The target is hemoglobin subunit alpha 1 of the fish Eleginops maclovinus, part of its oxygen carrier. The site spans several helices, their connecting loops and the C-terminus, and the binder is an antibody Fv. All structures and binding effects here are computed rather than measured, and may be mistaken.

Target sequence: SLSDKDKAAVKLLWSKISKSSDAIGNDALSRMIVVYPQTKTYFAHWPDLSPGSPHVKAHGKTVMGGIALAVSKIDDLRAGLLDLSEQHAYKLRVDPANFKILSHCILVVISMMFPKEFTPEAHVSLDKFLSGVSLALSERYR

Starting design: VH: QITLKESGPTLVKPTQTLTLTCTVSGFSLTSFAMHWIRQPPGKALEWLGVIGGRGSKRYNAAFMSRLTITKDNSKNQVVLTMNNMDPVDTATYYCARLAYGISGFLYWGQGTLVTVSS VL: DIQMTQSPSSLSASVGDRVTITCKASQDVSKYLAWYQQKPGKAPKLLIYDAPLRLTGVPDRFSGSGYGTDFTFTISSLQPEDIATYFCQQDNYKSLTFGQGTKLEIK

In silico complex, binder last:
Amino acid sequence: SLSDKDKAAVKLLWSKISKSSDAIGNDALSRMIVVYPQTKTYFAHWPDLSPGSPHVKAHGKTVMGGIALAVSKIDDLRAGLLDLSEQHAYKLRVDPANFKILSHCILVVISMMFPKEFTPEAHVSLDKFLSGVSLALSERYR
Amino acid sequence: QITLKESGPTLVKPTQTLTLTCTVSGFSLTSFAMHWIRQPPGKALEWLGVIGGRGSKRYNAAFMSRLTITKDNSKNQVVLTMNNMDPVDTATYYCARLAYGISGFLYWGQGTLVTVSS
Amino acid sequence: DIQMTQSPSSLSASVGDRVTITCKASQDVSKYLAWYQQKPGKAPKLLIYDAPLRLTGVPDRFSGSGYGTDFTFTISSLQPEDIATYFCQQDNYKSLTFGQGTKLEIK
């Protein structure tokens, strides 16, 4: 699934964007709520869905922190991220279907914020990586 | 609208097996894990275990030798089975579900009191 | 196992008083601490999760704070409808542990 070239591309891109992780998470989640309004029903328990609200920022940070951990374990992973800890996967607190949607929004936000770093090669490799995270969450959430 | 409702016997004799059913509506059991939690009278809540959307299970180590959680997705039912009941197992039993983006149980059934006595 | 020690076990206060309840974890639980309200004969009601985050419909007088092992729940101005037992809960995926509760009464 992930080649050595893919892993290198993901690690390189992440090293360049990681300081902006909180901003990426907030912007991606905010975008998802607007672009995919069916996702709003999952967040009815949040009193404020606007960009930068405490709940949106906290969840965005949680998701991006989980992705960062998965990146740190990328060399130890088998296909499908099978060695990701149950505790880490649980703490992401995302339905696998919604993680796929959110991952799409993450890619879009990174492309807008880091157009030079987000080359087509980085795009393909990050997309493959996020799909693997989504699969691992699906396997563990079962 | 999400609802959870526990049903089953309210009186069980020591050594007998307890079977409780949680019937859900408003969501799919294939999409959300379901938890069982109990509360002895006047005491703290105790987490018993969970069954995931795809059927994976995890039990509290203190109960795992006598606890089984199963489900039927088509009937919207989650079943708790607890063997060898003892008077100390007298409690209100709840099923509960998490919600997206939070760490606490947002959805609870009303609970069912199970008394274990001769 | 992570033990949750909650204090006080019971509390009497007057309407309008500020009420503070504490919860101490035996191990670091990061931000993953929730607070519940439970009225007699009813299921618990989640008020606050991830330490300070209030749910929709929870009045502003309820607040939470803390990180790691020491957490605080506050009612800034006690109301008559706040009579209940309050308890904390840590969320460790492998096991979830609840505090013993604080019974709150109004004088």

Binder residues are marked HC (heavy chain) or LC (light chain) and numbered sequentially along each chain; unmarked residues belong to the target. At the start, HC Tyr100 rests against Tyr42, Arg93, Val94 and Asp95, the second LC loop meets His45, Pro54 and His55, and the third lies against Tyr90. This design is the first running best.

Here is the prediction for HC p.Tyr100Gly + HC p.Gly101Pro + HC p.Ile102Val: binding is sharply down. The original residues supply aromatic packing, backbone hydrogen bonds to Arg93 and contact with His45. The variant has no reliable pose, and the three effects cannot be separated here.

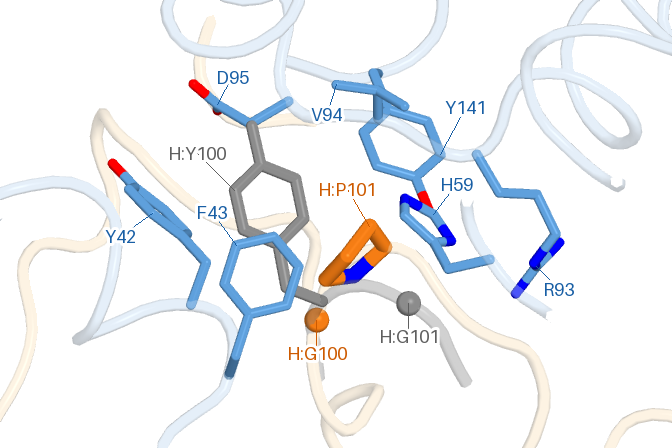
HC p.Tyr100Gly + HC p.Gly101Pro near Tyr42, Arg93 and Val94, with old side chains gray, new ones orange and target residues blue. Throughout, dashed lines are the polar contacts of just the one model drawn; only those that persist from model to model count as bonds in the text.

The predicted affinity conferred by HC p.Arg54Gly + HC p.Ile102Val roughly equals that of the running best, which stands. Glycine replaces a positive charge close to Arg142 with a backbone hydrogen bond. Valine still touches His45, but the bond to Arg93 goes, so gains and losses may cancel.

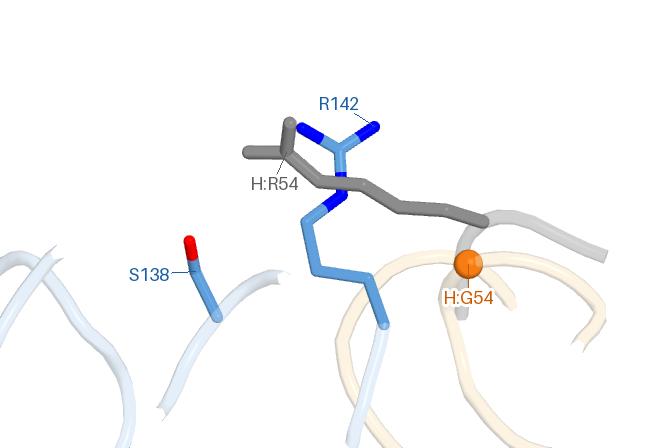
HC p.Arg54Gly beside Ser138 and Arg142.

HC p.Phe32Tyr + LC p.Leu53Asn + LC p.Arg54Asn, when placed in the running best, shifts modelled binding very unfavorably. No dependable pose emerges. LC Leu53 had covered Pro54 and His55, and polar asparagine may suit those rings poorly, although the other substitutions could also contribute.

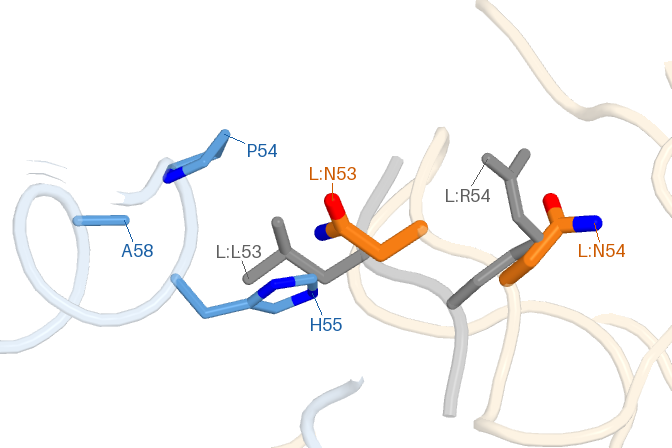
LC p.Leu53Asn + LC p.Arg54Asn with Pro54, His55 and Ala58.

Here HC p.Ser56Val + HC p.Tyr100Trp is examined. Predicted binding is essentially unaffected, and neither is kept. Tryptophan retains Tyr42, Arg93 and Val94 and reaches Met32, Phe43 and Asn98, while valine meets Glu86. Hydrogen bonds lost elsewhere, including that from LC Lys31 to Thr62, may offset the added packing.

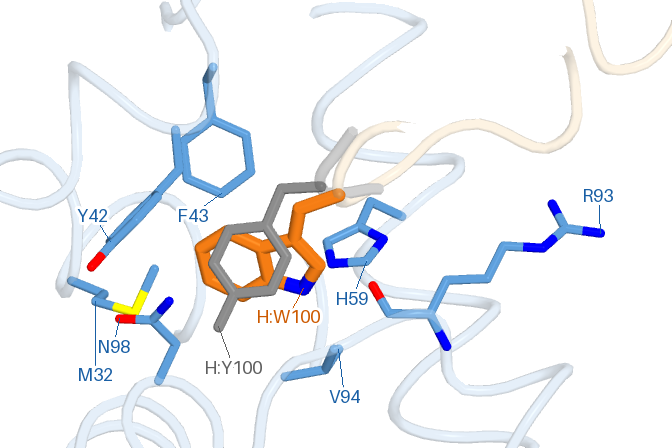
HC p.Tyr100Trp among Met32, Tyr42, Phe43 and Asn98.

The call for HC p.Tyr100Asp + LC p.Tyr93Ile is that computed binding falls steeply. Aromatic rings disappear from both the Tyr42 and Tyr90 patches, and the binder cannot be placed with confidence. Burying a short, charged aspartate is one plausible cost.

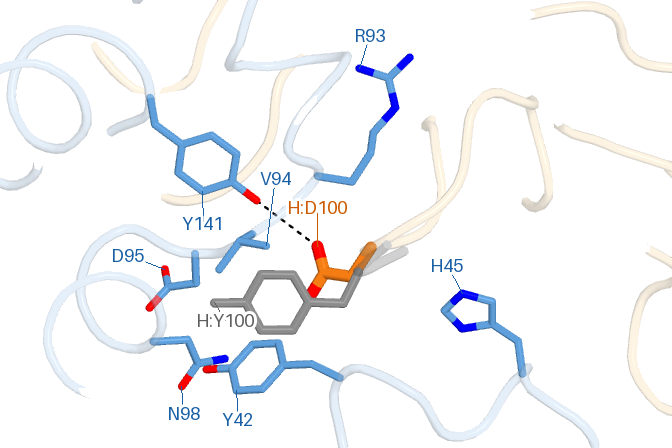
HC p.Tyr100Asp near Tyr42, Arg93 and Asp95.

The expected affinity conferred by HC p.Gly101Pro + HC p.Ile102Val + LC p.Arg54Ser exceeds that of the running best, and all three are carried forward. Proline gives up glycine's backbone bond with Arg93 and nestles against Phe43, Trp46 and His59. Valine only grazes His45 and Trp46, and serine preserves the backbone bond to His55. A rigid nonpolar ring among aromatic side chains is an attractive explanation, but no variant isolates it.

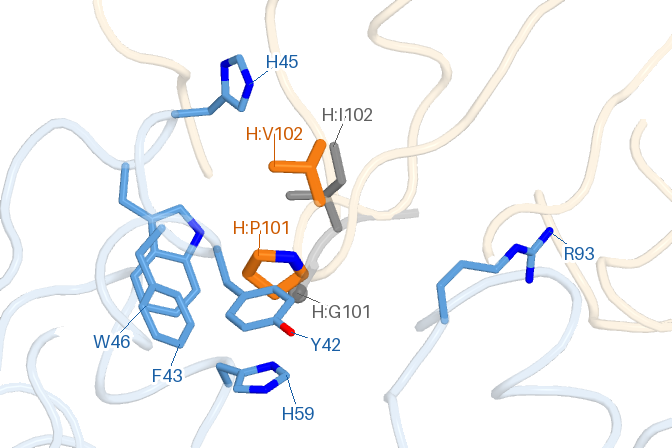
HC p.Gly101Pro + HC p.Ile102Val with Phe43, His45, Trp46 and His59.

LC p.Lys31Leu, when placed in the running best, shifts predicted binding far downward. Lysine donates a hydrogen bond to Thr62, which leucine cannot do, and no convincing pose remains. This position appears to need a polar donor.

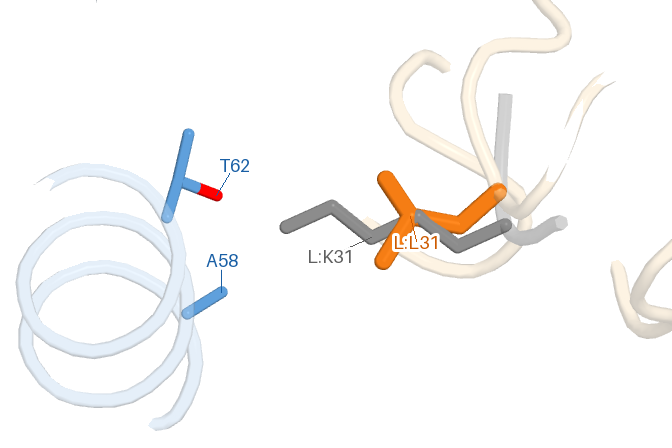
LC p.Lys31Leu beside Ala58 and Thr62.

Next HC p.Tyr100Gln is examined. Modelled binding is little changed, so tyrosine stays. In a shifted pose, glutamine loses tyrosine's hydrogen bond to His59 but still lies against Tyr42, Arg93 and Val94, and bonds to Tyr42, Arg142 and nearby backbone. A long polar side chain can apparently stand in for the ring.

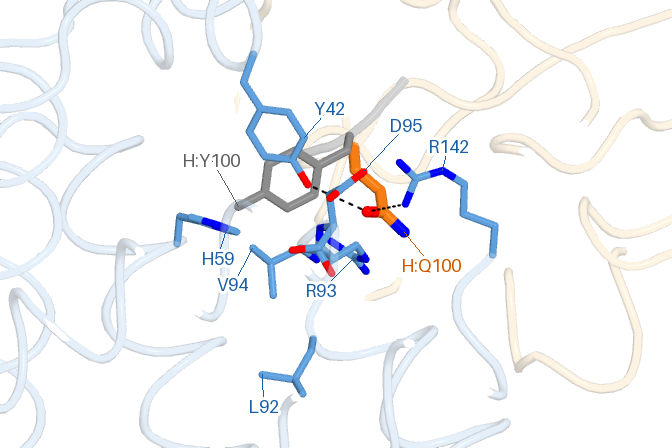
HC p.Tyr100Gln among Tyr42, His59, Val94 and Arg142.

Here is the call for HC p.His35Gln: predicted binding is down. Histidine only brushes Tyr90, and glutamine finds no lasting partner. The pose moves and HC Tyr100 leaves Val94, suggesting that histidine helps seat the binder, since its direct contact explains little.

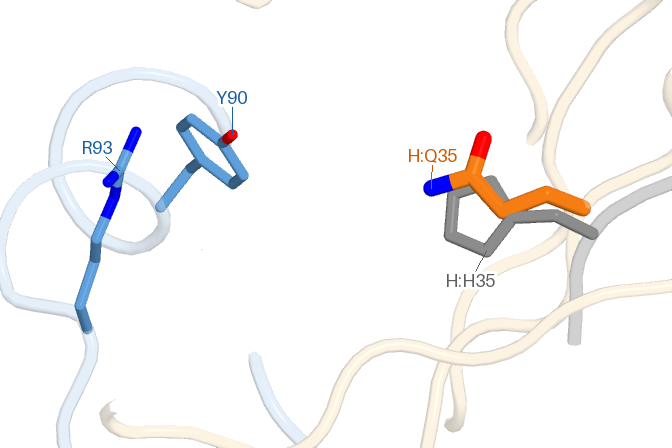
HC p.His35Gln near Tyr90 and Arg93.

The computed affinity conferred by HC p.Tyr100Gln + LC p.Ser54Gln trails far behind that of the running best. No trustworthy pose is found. Because the HC substitution is tolerated alone, the LC substitution or the pairing is implicated. LC Ser54 bonds to His55 through its backbone, so the contacts leave the reason unclear.

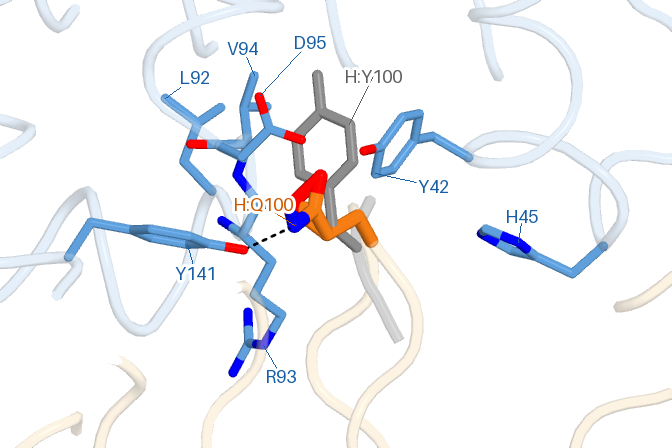
HC p.Tyr100Gln with Tyr42, His45 and Arg93.

HC p.Gly52Ala, when placed in the running best, favorably shifts predicted binding and is retained. Glycine makes no stable contact, whereas alanine meets Ala89 and Tyr90, its methyl group probably filling a small nonpolar gap. Nearby, HC Arg54 gains a hydrogen bond to the Arg142 backbone.

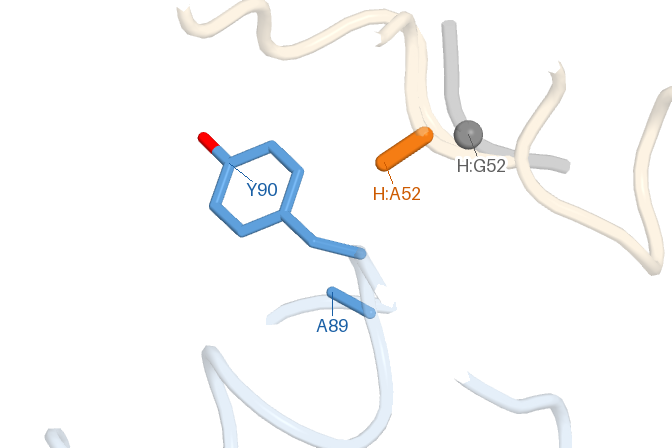
HC p.Gly52Ala beside Ala89 and Tyr90.

Here HC p.Arg54Gly + LC p.Tyr93Ser is examined. Modelled binding is probably diminished. Arginine had packed along Arg140, Tyr141 and Arg142 and bonded to their backbone, while tyrosine had covered Asp83, Gln87 and Lys91. The small replacements offer only backbone bonds, so lost surface may be the cost.

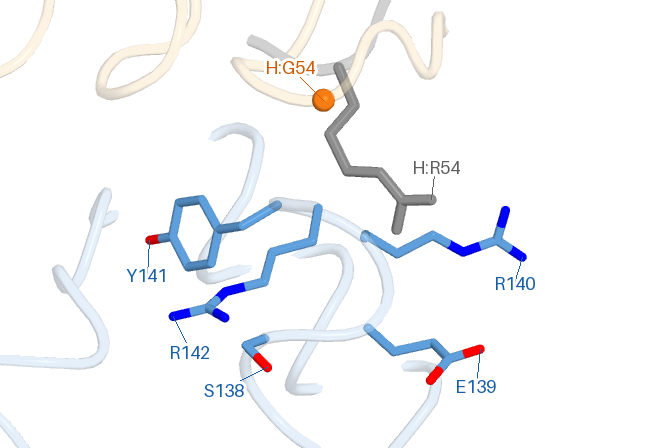
HC p.Arg54Gly alongside Arg140, Tyr141 and Arg142.

The prediction for HC p.Tyr100Gly is that binding drops heavily. Tyrosine in the running best bonds to His59 and presses against His59, Leu92 and Val94. With glycine there is no credible pose, and this lone substitution points to the side chain as an anchor.

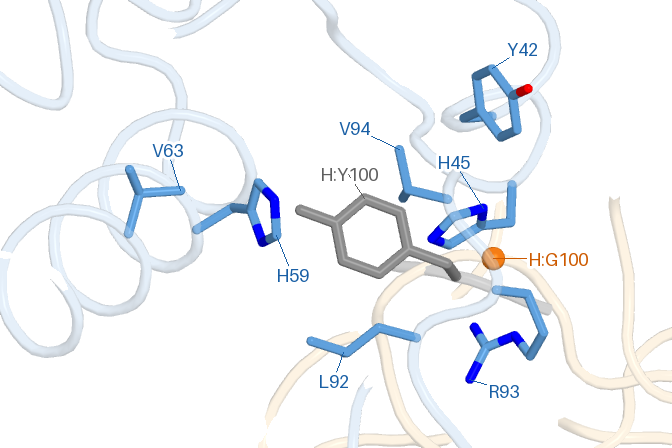
HC p.Tyr100Gly among His59, Leu92 and Val94.

The expected affinity conferred by HC p.Tyr100Asn + HC p.Leu106Asn falls far short of that of the running best. The variant removes both that anchor and leucine's packing against His45, leaving the pose uncertain. Asparagine may be too short to do what glutamine does, but either substitution could be responsible.

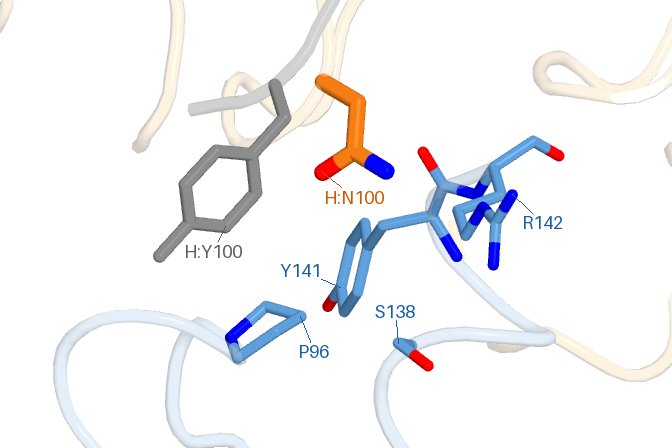
HC p.Tyr100Asn near Pro96, Tyr141 and Arg142, with the old binder laid onto the new pose.

HC p.Ala33Val + HC p.His35Trp, once in the running best, unfavorably shifts computed binding. Valine keeps alanine's contact with Tyr90, but tryptophan trades histidine's bond to the Tyr90 backbone for packing against Lys91. HC Val50 and HC Ala52 both lose Tyr90, as though the added bulk crowds a close fit.

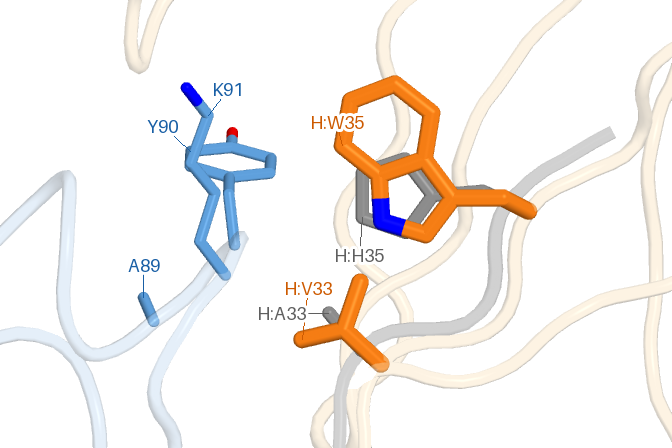
HC p.Ala33Val + HC p.His35Trp with Ala89, Tyr90 and Lys91.

Now LC p.Tyr93Ser is examined alone. Predicted binding is diminished by it. Contacts with Asp83, Gln87 and Lys91 give way to a backbone bond to Tyr90. The binder shifts, and HC Ala33, HC His35 and HC Val50 lose their hold on Tyr90, suggesting that the LC tyrosine steadies the neighboring chain's fit.

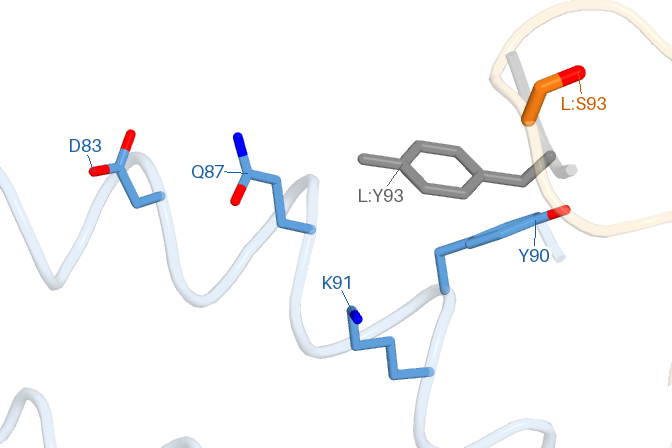
LC p.Tyr93Ser near Asp83, Gln87, Tyr90 and Lys91.

Here is the call for LC p.Pro52Tyr + LC p.Asn92Tyr: modelled binding is slightly up, and both join the running best. Neither old residue holds a steady contact. LC Tyr52 skims Pro54 and Ala58, and LC Tyr92 skims Lys91, while LC Tyr93 exchanges Asp83 and Gln87 for a backbone bond to Lys91. These changes do not clearly explain the gain.

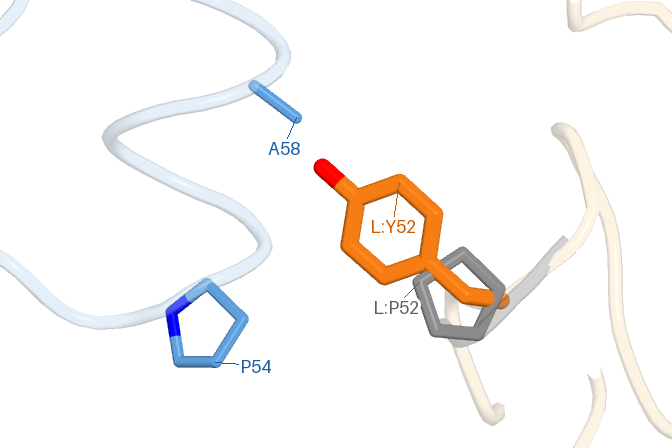
LC p.Pro52Tyr beside Pro54 and Ala58.

The predicted affinity conferred by HC p.Ser56Gly + HC p.Ser103Leu trails that of the running best by a wide margin. Glycine forfeits a hydrogen bond to Tyr90. Leucine, replacing a serine with no regular partner, reaches Tyr90, Lys91 and Arg93, but HC Ala33, HC His35 and HC Ala52 lose established contacts. The new packing seems to displace a better arrangement.

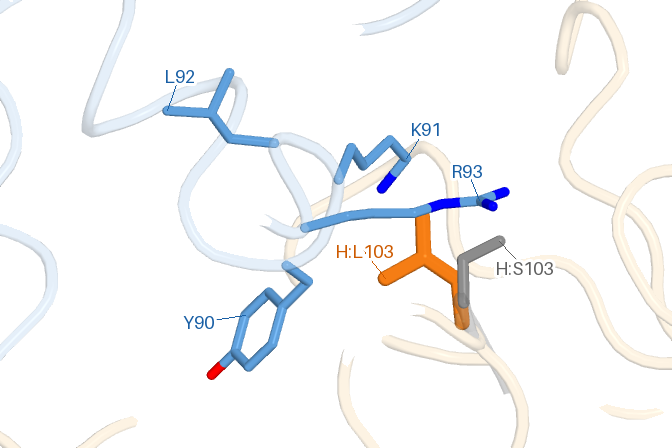
HC p.Ser103Leu among Tyr90, Lys91 and Arg93.

LC p.Asp91Leu, when placed in the running best, shifts expected binding very unfavorably. Aspartate forms a salt bridge and a backbone bond with Lys91, whereas leucine makes only a backbone bond to Arg93. HC contacts around Tyr90 also slip, so the charge pair probably helps align the interface.

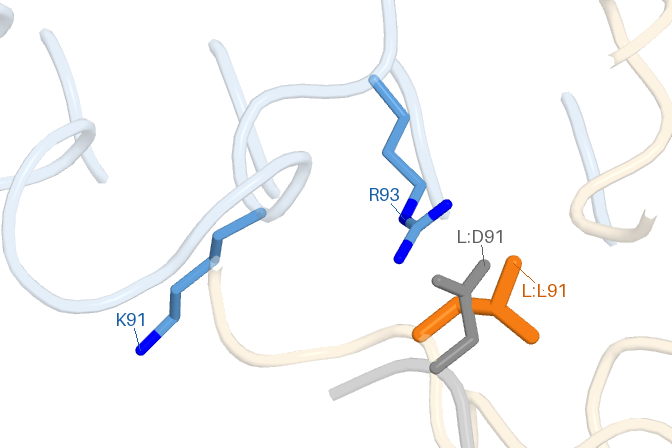
LC p.Asp91Leu beside Lys91 and Arg93.

The overall best design carries HC p.Gly52Ala + HC p.Gly101Pro + HC p.Ile102Val + LC p.Pro52Tyr + LC p.Arg54Ser + LC p.Asn92Tyr. Its predicted binding is far better than that of the starting design, with moderate confidence in the modelled interface.

Final design: VH: QITLKESGPTLVKPTQTLTLTCTVSGFSLTSFAMHWIRQPPGKALEWLGVIAGRGSKRYNAAFMSRLTITKDNSKNQVVLTMNNMDPVDTATYYCARLAYPVSGFLYWGQGTLVTVSS VL: DIQMTQSPSSLSASVGDRVTITCKASQDVSKYLAWYQQKPGKAPKLLIYDAYLSLTGVPDRFSGSGYGTDFTFTISSLQPEDIATYFCQQDYYKSLTFGQGTKLEIK

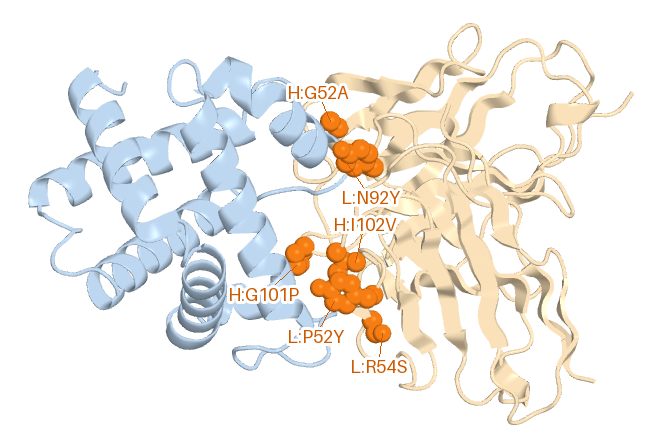
The final complex, with the target pale blue, the binder pale orange and side chains that differ from the start as orange spheres.

The predictions favor a binder that holds two neighboring patches. At the one lined by Tyr42, His59 and Val94, HC position 100 needs reach: tyrosine serves, glutamine matches it, and tryptophan appears tolerated. Beside it, HC Pro101, gained as part of a group, fits against Phe43 and Trp46. At the patch around Tyr90 and Lys91, the preference is for compact packing from HC Ala52, histidine at HC position 35, a negative charge at LC Asp91 and an aromatic residue at LC Tyr93. Outside these patches, LC Lys31 is favored as a hydrogen-bond donor to Thr62, and weaker evidence from combined substitutions supports nonpolar LC Leu53 and HC Leu106.

The predictions argue against short side chains at HC position 100, leucine in place of the charged partners of Thr62 and Lys91, and probably bulky additions around Tyr90. Extra contacts alone are no sign of improvement, especially when they displace the ones that already seat the binder.